The starting design is a 116-residue nanobody modelled against a mostly helical surface of Csm2, a CRISPR system protein from Eubacteriales. All structures and outcomes here are computed predictions, untested by experiment.

Target sequence: MILTNENYLKEAEKVIDNLCKDKRTGKQLYAPKITTTKLRKILSMVSEIYSDASRLREEKLDTEMKSRLQYLKLHIIYEEGREAVVKEFVEESKLTAALDEVKDSKSQLINFCHYVEALVAYRKFKGNDK

Starting nanobody: QVQLVESGGGLVRTGGSLRLSCAASGSILGLGLTKWYRQAPGLQREWIATILTDGATKYASSVEGRFTGSRENEETVYLYLNNLEPEDTAVYYCEVEIILRQRNYWGQGTQVTVSS

A model of the two together, with the target as the first chain:
């Protein structure tokens, strides 16, 4: 999934709206099952990456930053295996595919971070976020 | 550091209108959520509105239909107060959550006084 500075908000809104439907039953939910508490570690890692990436002057990411992105991906995969609600969120958002498309581009990394921010923002807006 | 300043409060007559603004020292595109609260003398702070970056809004039932929130630009969010009543007299606060910083920022408040 390729994010742009023009599409990440719309994609995030669509994801959160889709998560308001129980995929097993088709039932409309009052709010998504995923909560920001379940995403806390992922959000914390993305927040730190965003802070450091925002201070980079070069468009091409160095090997240290690329290694941090691989570690983030590993953690996301780990959380998917541990919790079904996280697996559903990651699959619907295509979070790992979006992360893979960052490659070595600072601008794409910034787009990915804003996408995560937008996902959390829309999740909080729906309410019942524990 | 993000700093927030509310402005636009004042004295108005019943039925009047005001426009409050919440201005940030920097871009708020990455903020995600702006909330408005008010606190009348002797009462607890009350949530009244939430505005998302994309312009989506929610309101407390006490103000729905009379108050409208909107995002003006990357640094400024407005709250339009219409058909004001004496019960709307309060200090109005904005709160901004910066999700990627995991931080909430508050302004100092702006006084709204509605005379009968």
């Amino acid at each position: 999934m390729i994010l742009t500075n023009e599409n990440y908000l719309k994609e995030a809104e669509k994801v959160i709206d889709n998560l308001c439907k129980d995929k097993r039953t088709g039932k409309q939910l009052y709010a998504p099952k995923i909560t920001t508490t379940k995403l806390r570690k992922i959000l914390s890692m993305v927040s730190e990456i965003y802070s450091d990436a925002s201070r980079l002057r070069e468009e091409k990411l160095d090997t240290e930053m690329k290694s941090r992105l691989q570690y983030l991906k590993l953690h996301i995969i780990y959380e998917e295996g541990r919790e079904a609600v996280v697996k559903e969120f990651v699959e619907e958002s295509k979070l790992t595919a979006a992360l893979d498309e960052v490659k070595d581009s600072k601008s794409q990394l910034i787009n990915f971070c804003h996408y995560v921010e937008a996902l959390v923002a829309y999740r909080k807006f729906k309410g019942n976020d524990k | 550091q993000v700093q927030l300043v509310e402005s636009g409060g004042g004295l108005v007559r019943t039925g009047g209108s005001l426009r409050l603004s919440c201005a940030a020292s920097g871009s708020i595109l990455g903020l995600g959520l702006t909330k408005w609260y008010r606190q009348a003398p002797g009462l607890q702070r009350e949530w009244i509105a939430t505005i998302l970056t994309d312009g989506a809004t929610k309101y407390a039932s006490s103000v729905e239909g009379r108050f409208t929130g909107s995002r003006e630009n990357e640094e400024t969010v407005y709250l339009y107060l219409n058909n004001l009543e004496p019960e709307d007299t309060a200090v109005y606060y904005c709160e901004v959550e910066i999700i990627l910083r995991q931080r909430n920022y508050w302004g100092q408040g702006t006084q709204v006084t509605v005379s009968s």

Numbering is sequential along each chain and follows no antibody scheme. In the binder's CDR1 loop, Leu33 rests against target Ala121 and Lys124. In CDR2, Thr50, Leu52, Ala56 and Lys58 gather around target Phe125. In CDR3, Glu97 forms a salt bridge with target Lys124, Ile99 lies against target Leu43, Glu117, Val120 and Ala121, and Leu100 meets target Tyr50, Cys113 and Glu117.

Each design adds mutations to the template, meaning the best binder so far.

## Design 1

Problem: Summarise the predicted binding consequence of Leu33 to Tyr, Asp54 to Asn and Ile99 to Val.

Solution: Greatly reduced binding, so the template stays. In the template, Leu33 and Ile99 flank target Ala121, and Asp54 in CDR2 hydrogen-bonds to target Tyr122. The variant cannot be placed reliably, so its contacts are unknown. A bulky tyrosine may crowd the interface, but any of the mutations could contribute.

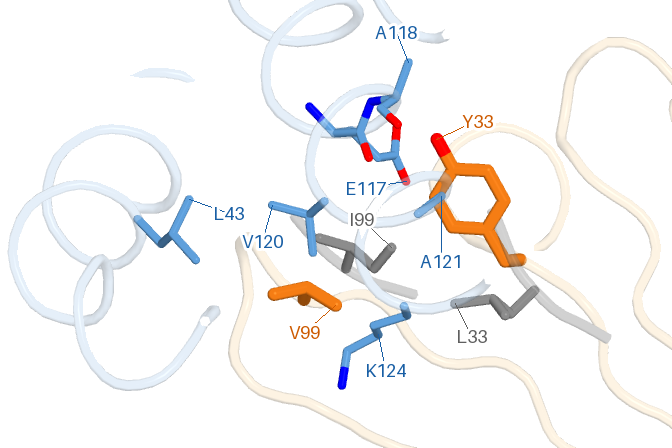
Ile99 to Val and Leu33 to Tyr, with old side chains gray, new ones orange, and target residues including Val120, Ala121 and Lys124 blue. These views use one predicted model apiece and draw its polar contacts as dashes; the discussion ignores those that don't recur across predictions.

## Design 2

Problem: Up, down or flat: how do Ala56 to Leu and Gln102 to Ala affect predicted binding?

Solution: Down, and neither is kept. Leu56 reaches target Tyr122 as well as Phe125, while Ala102 in CDR3 gives up glutamine's light contact with target Leu43, Ser44 and Ser47. Binder Ile99 also shifts, losing target Leu43 but gaining Lys124 and a backbone hydrogen bond to Glu117. Added contacts do not guarantee a better design.

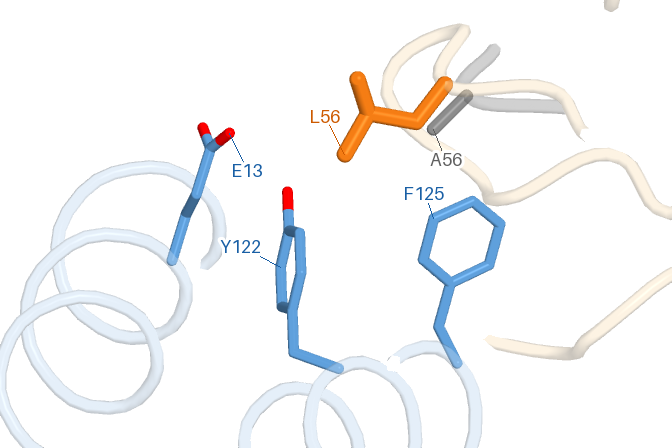
Ala56 to Leu beside target Glu13, Tyr122 and Phe125.

## Design 3

Problem: Indicate whether Leu31 to Arg with Glu97 to Asp raises, lowers or preserves predicted binding.

Solution: Raises it, and this becomes the template. Leu31 in CDR1 only grazes target Glu117, whereas the long, positive arginine forms a salt bridge with it and hydrogen-bonds to target His114. The shorter Asp97 keeps the salt bridge to target Lys124. Arginine's new bonds are a plausible explanation, although the mutations are not tested separately.

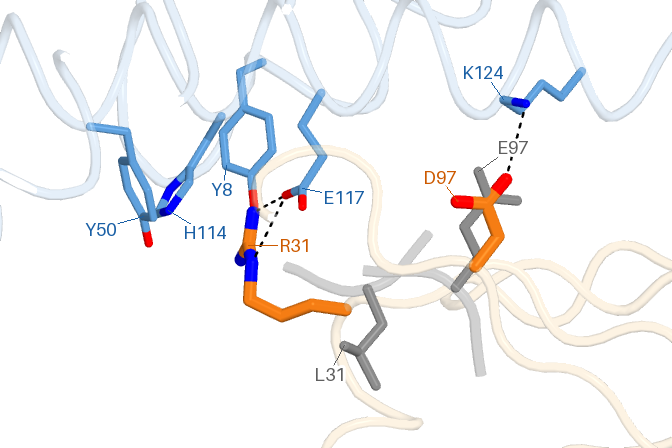
Leu31 to Arg and Glu97 to Asp with target His114, Glu117 and Lys124.

## Design 4

Problem: Binding-wise, would I regret ordering Ile98 to Val, Arg101 to Gln and Gln102 to Leu, all in CDR3?

Solution: No, predicted binding improves, and all three are carried forward. Gln102 hydrogen-bonds to the backbone of target Ser44; leucine trades that bond for close contact with target Leu43, Ser44 and Ser47. A nonpolar side chain may suit this patch. Before and after, binder position 98 has no lasting contact and position 101 only brushes target Ser47.

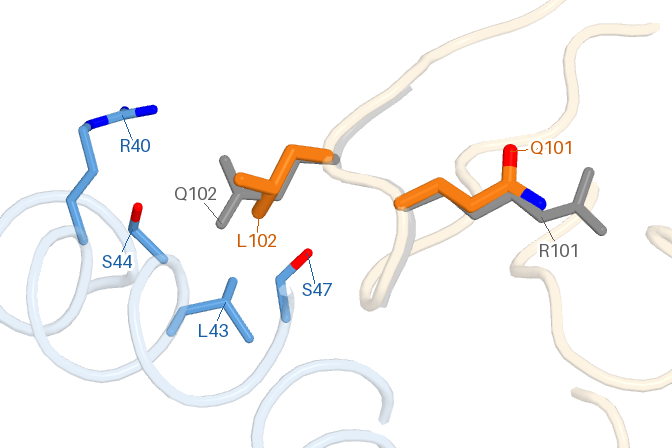
Gln102 to Leu and Arg101 to Gln near target Leu43, Ser44 and Ser47.

## Design 5

Problem: Is the CDR2 combination of Thr50 to Pro, Thr53 to Val and Thr57 to Ile harmful or helpful?

Solution: Very harmful, by prediction, and it is dropped. Positions 50 and 57 meet target Phe125 much as before, and Val53 makes fuller contact with target Leu9, although binder Arg31 sits less snugly against target Glu117. These changes hardly explain so large a loss. Proline, lacking a backbone NH, may disturb the strand leading into CDR2.

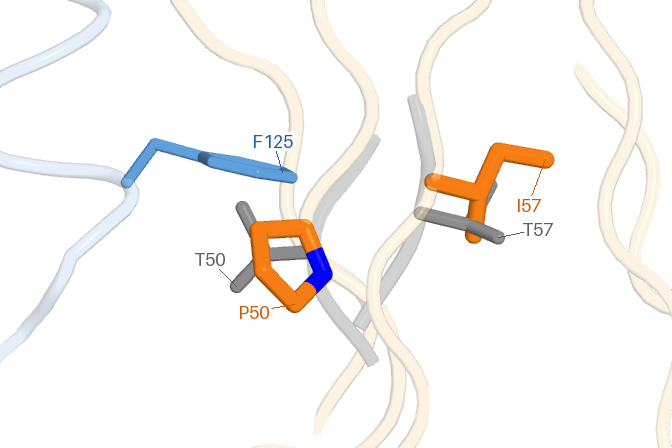
Thr50 to Pro and Thr57 to Ile around target Phe125.

## Design 6

Problem: What is the expected binding consequence of Arg31 to Met and Leu102 to Thr?

Solution: Sharply reduced binding, leaving the template unchanged. Uncharged Met31 still touches target Glu117 but loses the salt bridge and the hydrogen bond to target His114. The smaller Thr102 keeps target Leu43 but no longer covers Ser44 and Ser47. Both losses probably matter.

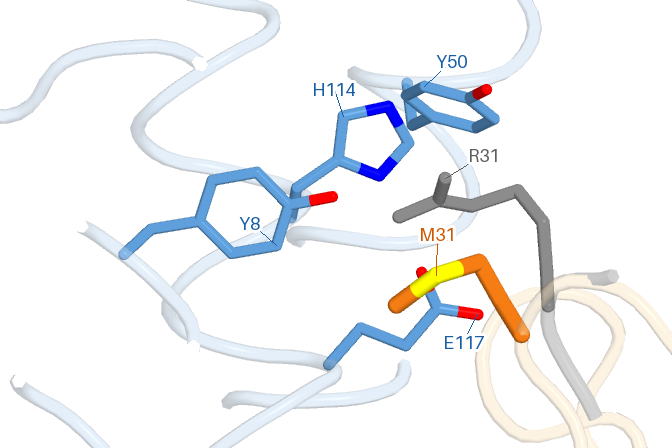
Arg31 to Met beside target His114 and Glu117.

## Design 7

Problem: Does modelled binding go up, go down or stay flat with Arg31 to Leu, Asp97 to Glu and Ile99 to Pro?

Solution: Far down, so the template holds. Leu31 touches target His114 and Glu117 without arginine's polar bonds, while Glu97 still pairs with target Lys124. Pro99 loses target Leu43 and may reshape CDR3, since binder Leu100 and Leu102 also slip from target Cys113 and Ser47, respectively.

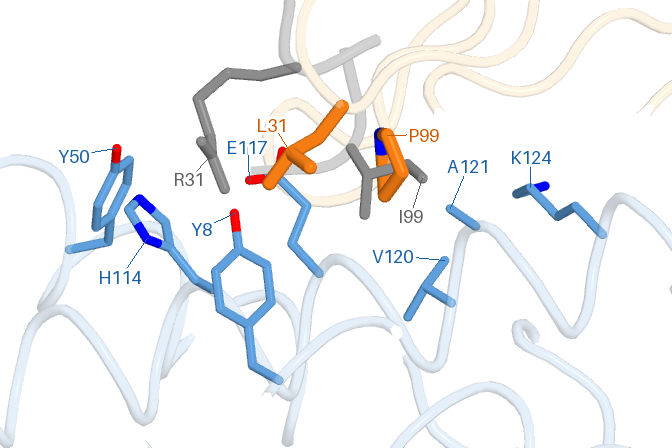
Ile99 to Pro and Arg31 to Leu with target His114, Glu117, Val120 and Ala121.

## Design 8

Problem: Do Arg31 to Lys, Thr53 to Val and Ile99 to Val raise, lower or preserve computed binding?

Solution: They lower it and are discarded. Val99 retains isoleucine's partners, and Val53 settles against target Leu9. Lys31 keeps the positive charge yet scarcely reaches target His114 and Glu117. This suggests that arginine's length and broad hydrogen-bonding group matter alongside its charge.

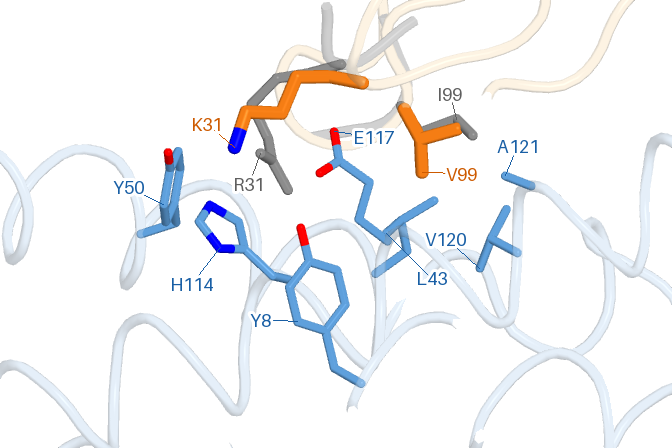
Ile99 to Val and Arg31 to Lys near target Leu43, His114 and Glu117.

## Design 9

Problem: Is a design with Lys58 to Arg, Leu100 to Ile and Leu102 to Phe something I'd regret ordering?

Solution: Probably; predicted binding gets worse, and the template stays. Arg58 loses lysine's hydrogen bonds to the backbone of target Phe125 and Lys126, and sits near that target lysine's like charge. Ile100 keeps leucine's partners and adds a backbone hydrogen bond to target Glu117. Phe102 exchanges target Ser47 for Arg40. The lost bonds and possible repulsion may outweigh the gains.

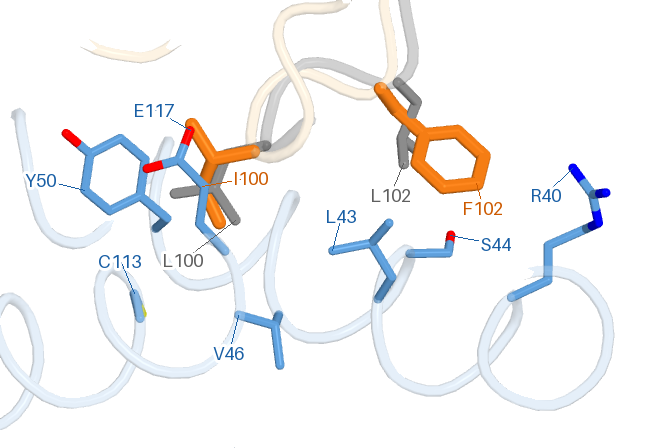
Leu100 to Ile and Leu102 to Phe among target Arg40, Leu43, Tyr50 and Cys113.

## Design 10

Problem: Is Arg31 to Leu with Thr57 to Ile harmful or helpful?

Solution: Harmful in the model, so neither is adopted. Leu31 contacts target Leu9, Glu117 and Ala118 and makes a backbone hydrogen bond to that glutamate, but the salt bridge and the bond to target His114 disappear. Ile57, like threonine, only skims target Phe125, so the visible losses centre on binder position 31.

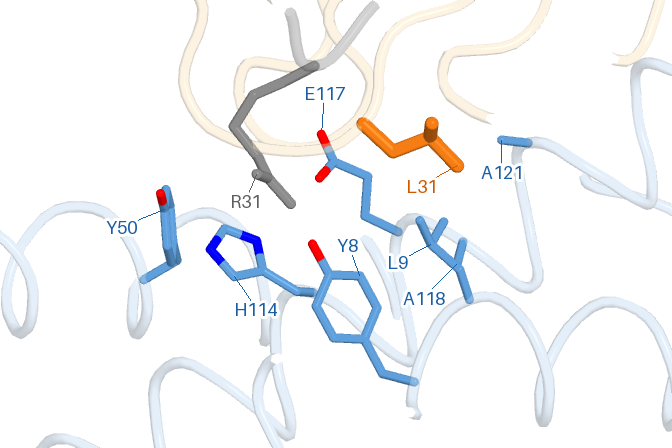
Arg31 to Leu near target Leu9, His114, Glu117 and Ala118.

## Design 11

Problem: Summarise the predicted effect on binding of Thr57 to Val, Lys58 to Val and Asp97 to Lys.

Solution: Greatly reduced binding, and the template stands. No dependable complex emerges, so the explanation rests on chemistry. Lys97 would face target Lys124 with a like charge where aspartate makes a salt bridge, and Val58 cannot offer lysine's side-chain hydrogen bonds to the target backbone. Position 57 has little contact to lose.

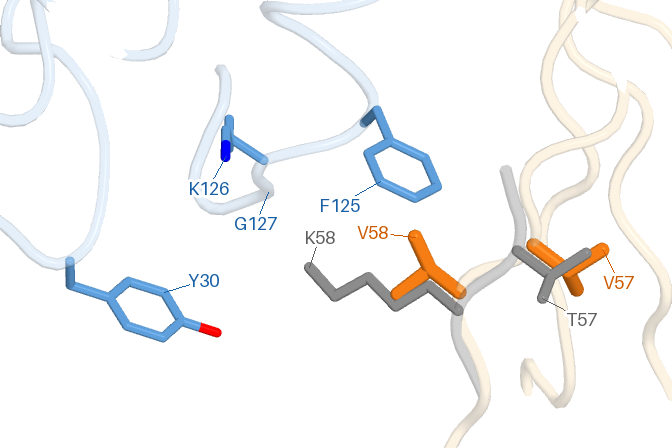
Lys58 to Val and Thr57 to Val, laid onto the template's pose, near target Phe125, Lys126 and Gly127.

## Design 12

Problem: Up, down or flat: where does predicted binding go with Arg31 to Asn, Asp97 to Leu and Leu102 to Tyr?

Solution: Steeply down, and nothing is kept. Asn31 and Leu97 still touch target Glu117 and Lys124, respectively, but neither can form a salt bridge. Tyr102 holds only target Leu43, which binder Ile99 now loses. Merely touching the target's charged residues seems a poor substitute for pairing with them.

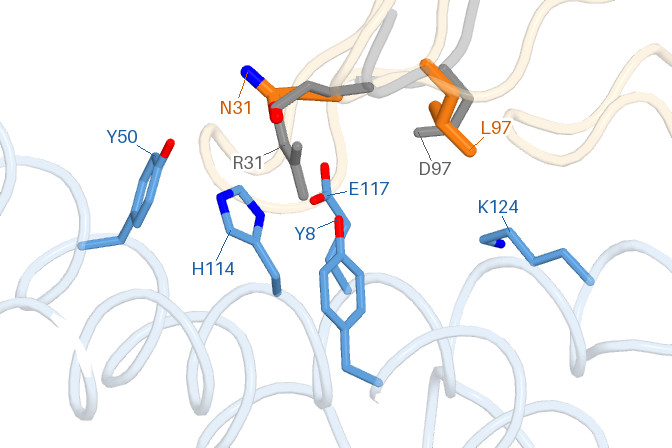
Arg31 to Asn and Asp97 to Leu with target His114, Glu117 and Lys124.

## Design 13

Problem: Indicate whether Ile99 to Lys with Gln101 to Asn is expected to raise, lower or preserve binding.

Solution: It lowers predicted binding greatly and is set aside. The variant's position on the target is uncertain. Ile99 occupies a largely nonpolar site involving target Leu43, Val120 and Ala121, where burying a charge is probably costly despite nearby Glu117. Binder Gln101 makes only marginal contact with target Ser47.

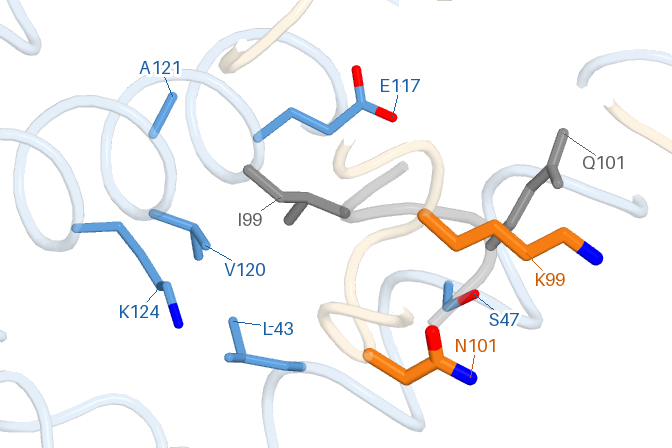
Ile99 to Lys and Gln101 to Asn near target Leu43, Ser47, Val120 and Ala121.

## Design 14

Problem: Would I regret ordering Leu52 to Asn with Thr57 to Val, binding-wise?

Solution: No, modelled binding improves, and this is the new template. Asn52 keeps target Phe125 but gives up leucine's contacts with target Ala121 and Tyr122. Val57 stays at the fringe of target Phe125, while binder Leu33 gains contact with that ring. The loops may settle better around it, but the contacts do not clearly explain the gain.

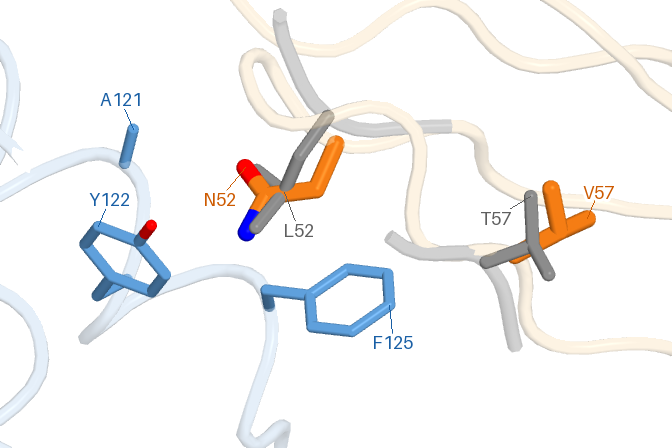
Leu52 to Asn and Thr57 to Val beside target Ala121, Tyr122 and Phe125.

## Design 15

Problem: Are Asn52 to Phe and Leu100 to Val together harmful or helpful?

Solution: Very harmful, the prediction suggests, so the template remains. The model finds no trustworthy placement. Phenylalanine may crowd the space Asn52 occupies beside target Phe125, and valine may be too short to span target Tyr50, Cys113 and Glu117 as binder Leu100 does.

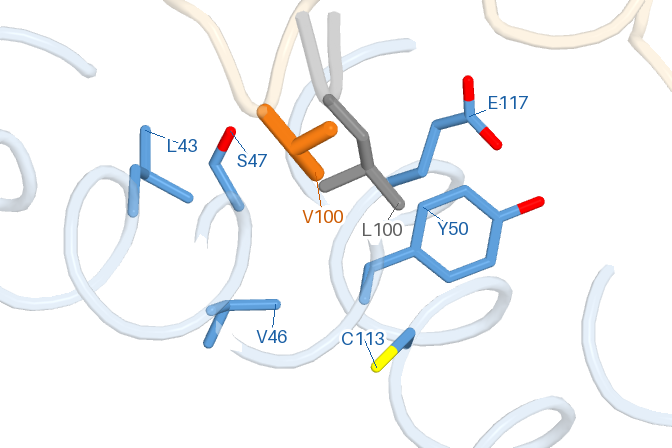
Leu100 to Val among target Ser47, Tyr50, Cys113 and Glu117.

## Design 16

Problem: What is the computed binding consequence of Leu33 to Met and Ile99 to Lys?

Solution: Much reduced binding, and both are rejected. In the template, Leu33 lies against target Lys124 and Phe125, and Ile99 against target Glu117, Val120 and Ala121. The variant has no reliable arrangement, echoing Design 13. That casts suspicion on their shared Lys99, though neither design isolates it.

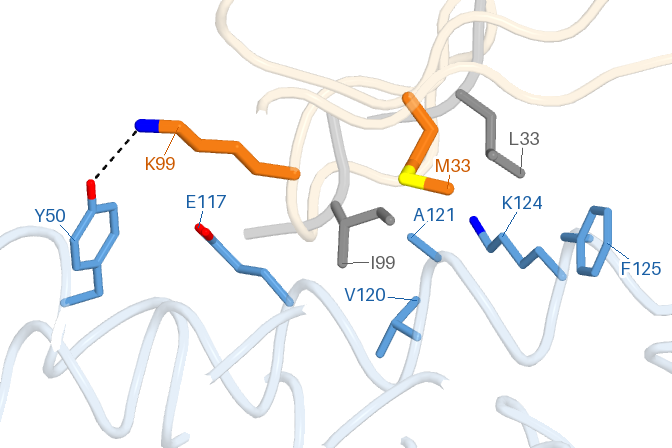
Ile99 to Lys and Leu33 to Met near target Val120, Ala121, Lys124 and Phe125.

## Design 17

Problem: Answer with up, down or flat: how do Arg31 to Phe, Ile99 to Met and Gln101 to His affect predicted binding?

Solution: Far down, with no change of template. The complex is too uncertain to assign contacts. Phe31 cannot reproduce arginine's bonds to target His114 and Glu117, and flexible Met99 may fit less well than branched isoleucine. His101 replaces a residue with little target contact.

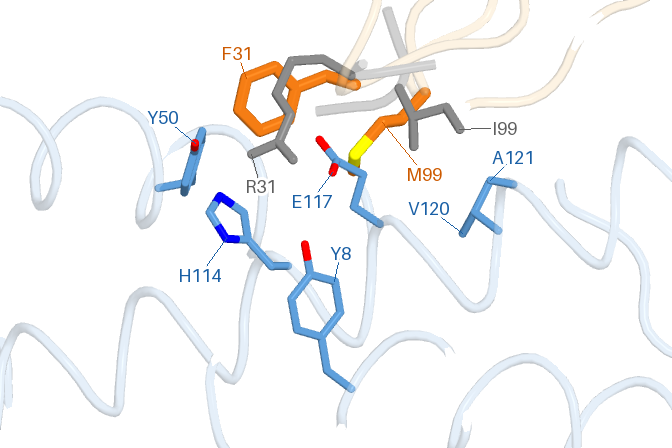
Ile99 to Met and Arg31 to Phe, laid onto the template's pose, near target His114, Glu117 and Val120.

## Design 18

Problem: Is combining Arg31 to Tyr, Val57 to Phe and Leu102 to Asn harmful or helpful?

Solution: Very harmful, as modelled, and it is not kept. Tyr31 lies against target His114 and Glu117 without arginine's bonds. Polar Asn102 loses target Leu43 and Ser44 and only grazes Ser47. Phe57 stays peripheral, while binder Leu33 loses target Phe125. Lost charge pairing and lost nonpolar contact probably add up.

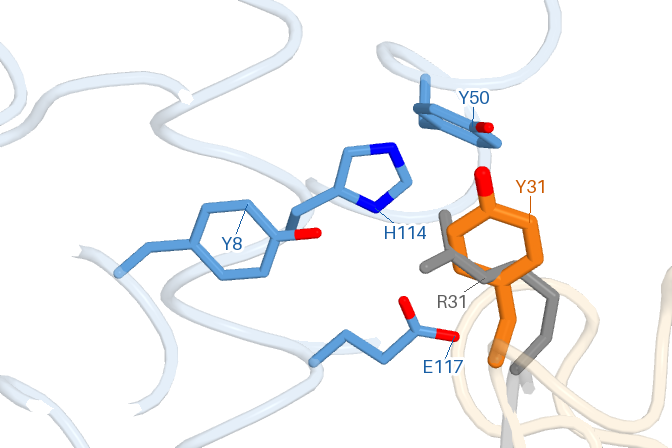
Arg31 to Tyr beside target His114 and Glu117.

## The final design

Design 14 is the best overall, with a confidently modelled interface and far better predicted binding than the start. It carries Leu31 to Arg, Leu52 to Asn, Thr57 to Val, Glu97 to Asp, Ile98 to Val, Arg101 to Gln and Gln102 to Leu.

Final sequence: QVQLVESGGGLVRTGGSLRLSCAASGSILGRGLTKWYRQAPGLQREWIATINTDGAVKYASSVEGRFTGSRENEETVYLYLNNLEPEDTAVYYCEVDVILQLRNYWGQGTQVTVSS

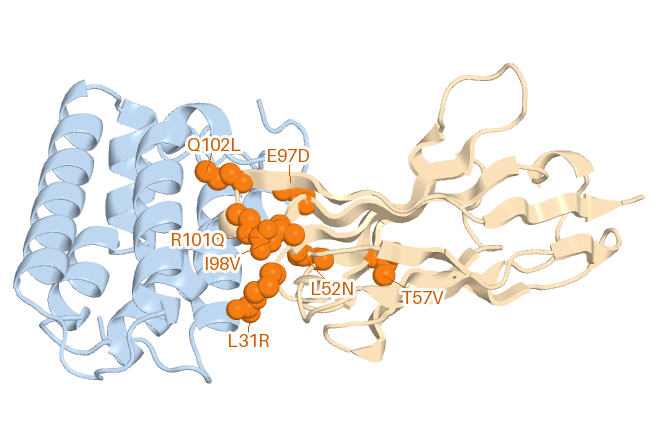
The whole final complex, with the target pale blue, the binder pale orange and side chains that differ from the start as orange spheres.

The predictions favor a binder that combines charge pairing with nonpolar contact. Arg31 engages target His114 and Glu117, and an acidic residue at 97 pairs with target Lys124. Aliphatic CDR3 side chains cover the helices: Ile99 at target Val120 and Ala121, Leu100 at target Tyr50 and Cys113, and Leu102 at target Leu43. Binder Leu33, the compact Thr50, Asn52 and Ala56, and Lys58 surround target Phe125, with the lysine bonding to its backbone, while binder Asp54 bonds to target Tyr122.

Because the mutations come in groups, single-position lessons remain inferences. On that footing, the predictions favor keeping the binder's Arg31, Lys58 and Leu102, and avoiding a neutral or positive residue at 97, lysine at 99, proline at 50 or 99, and aromatic bulk at 33 or 52.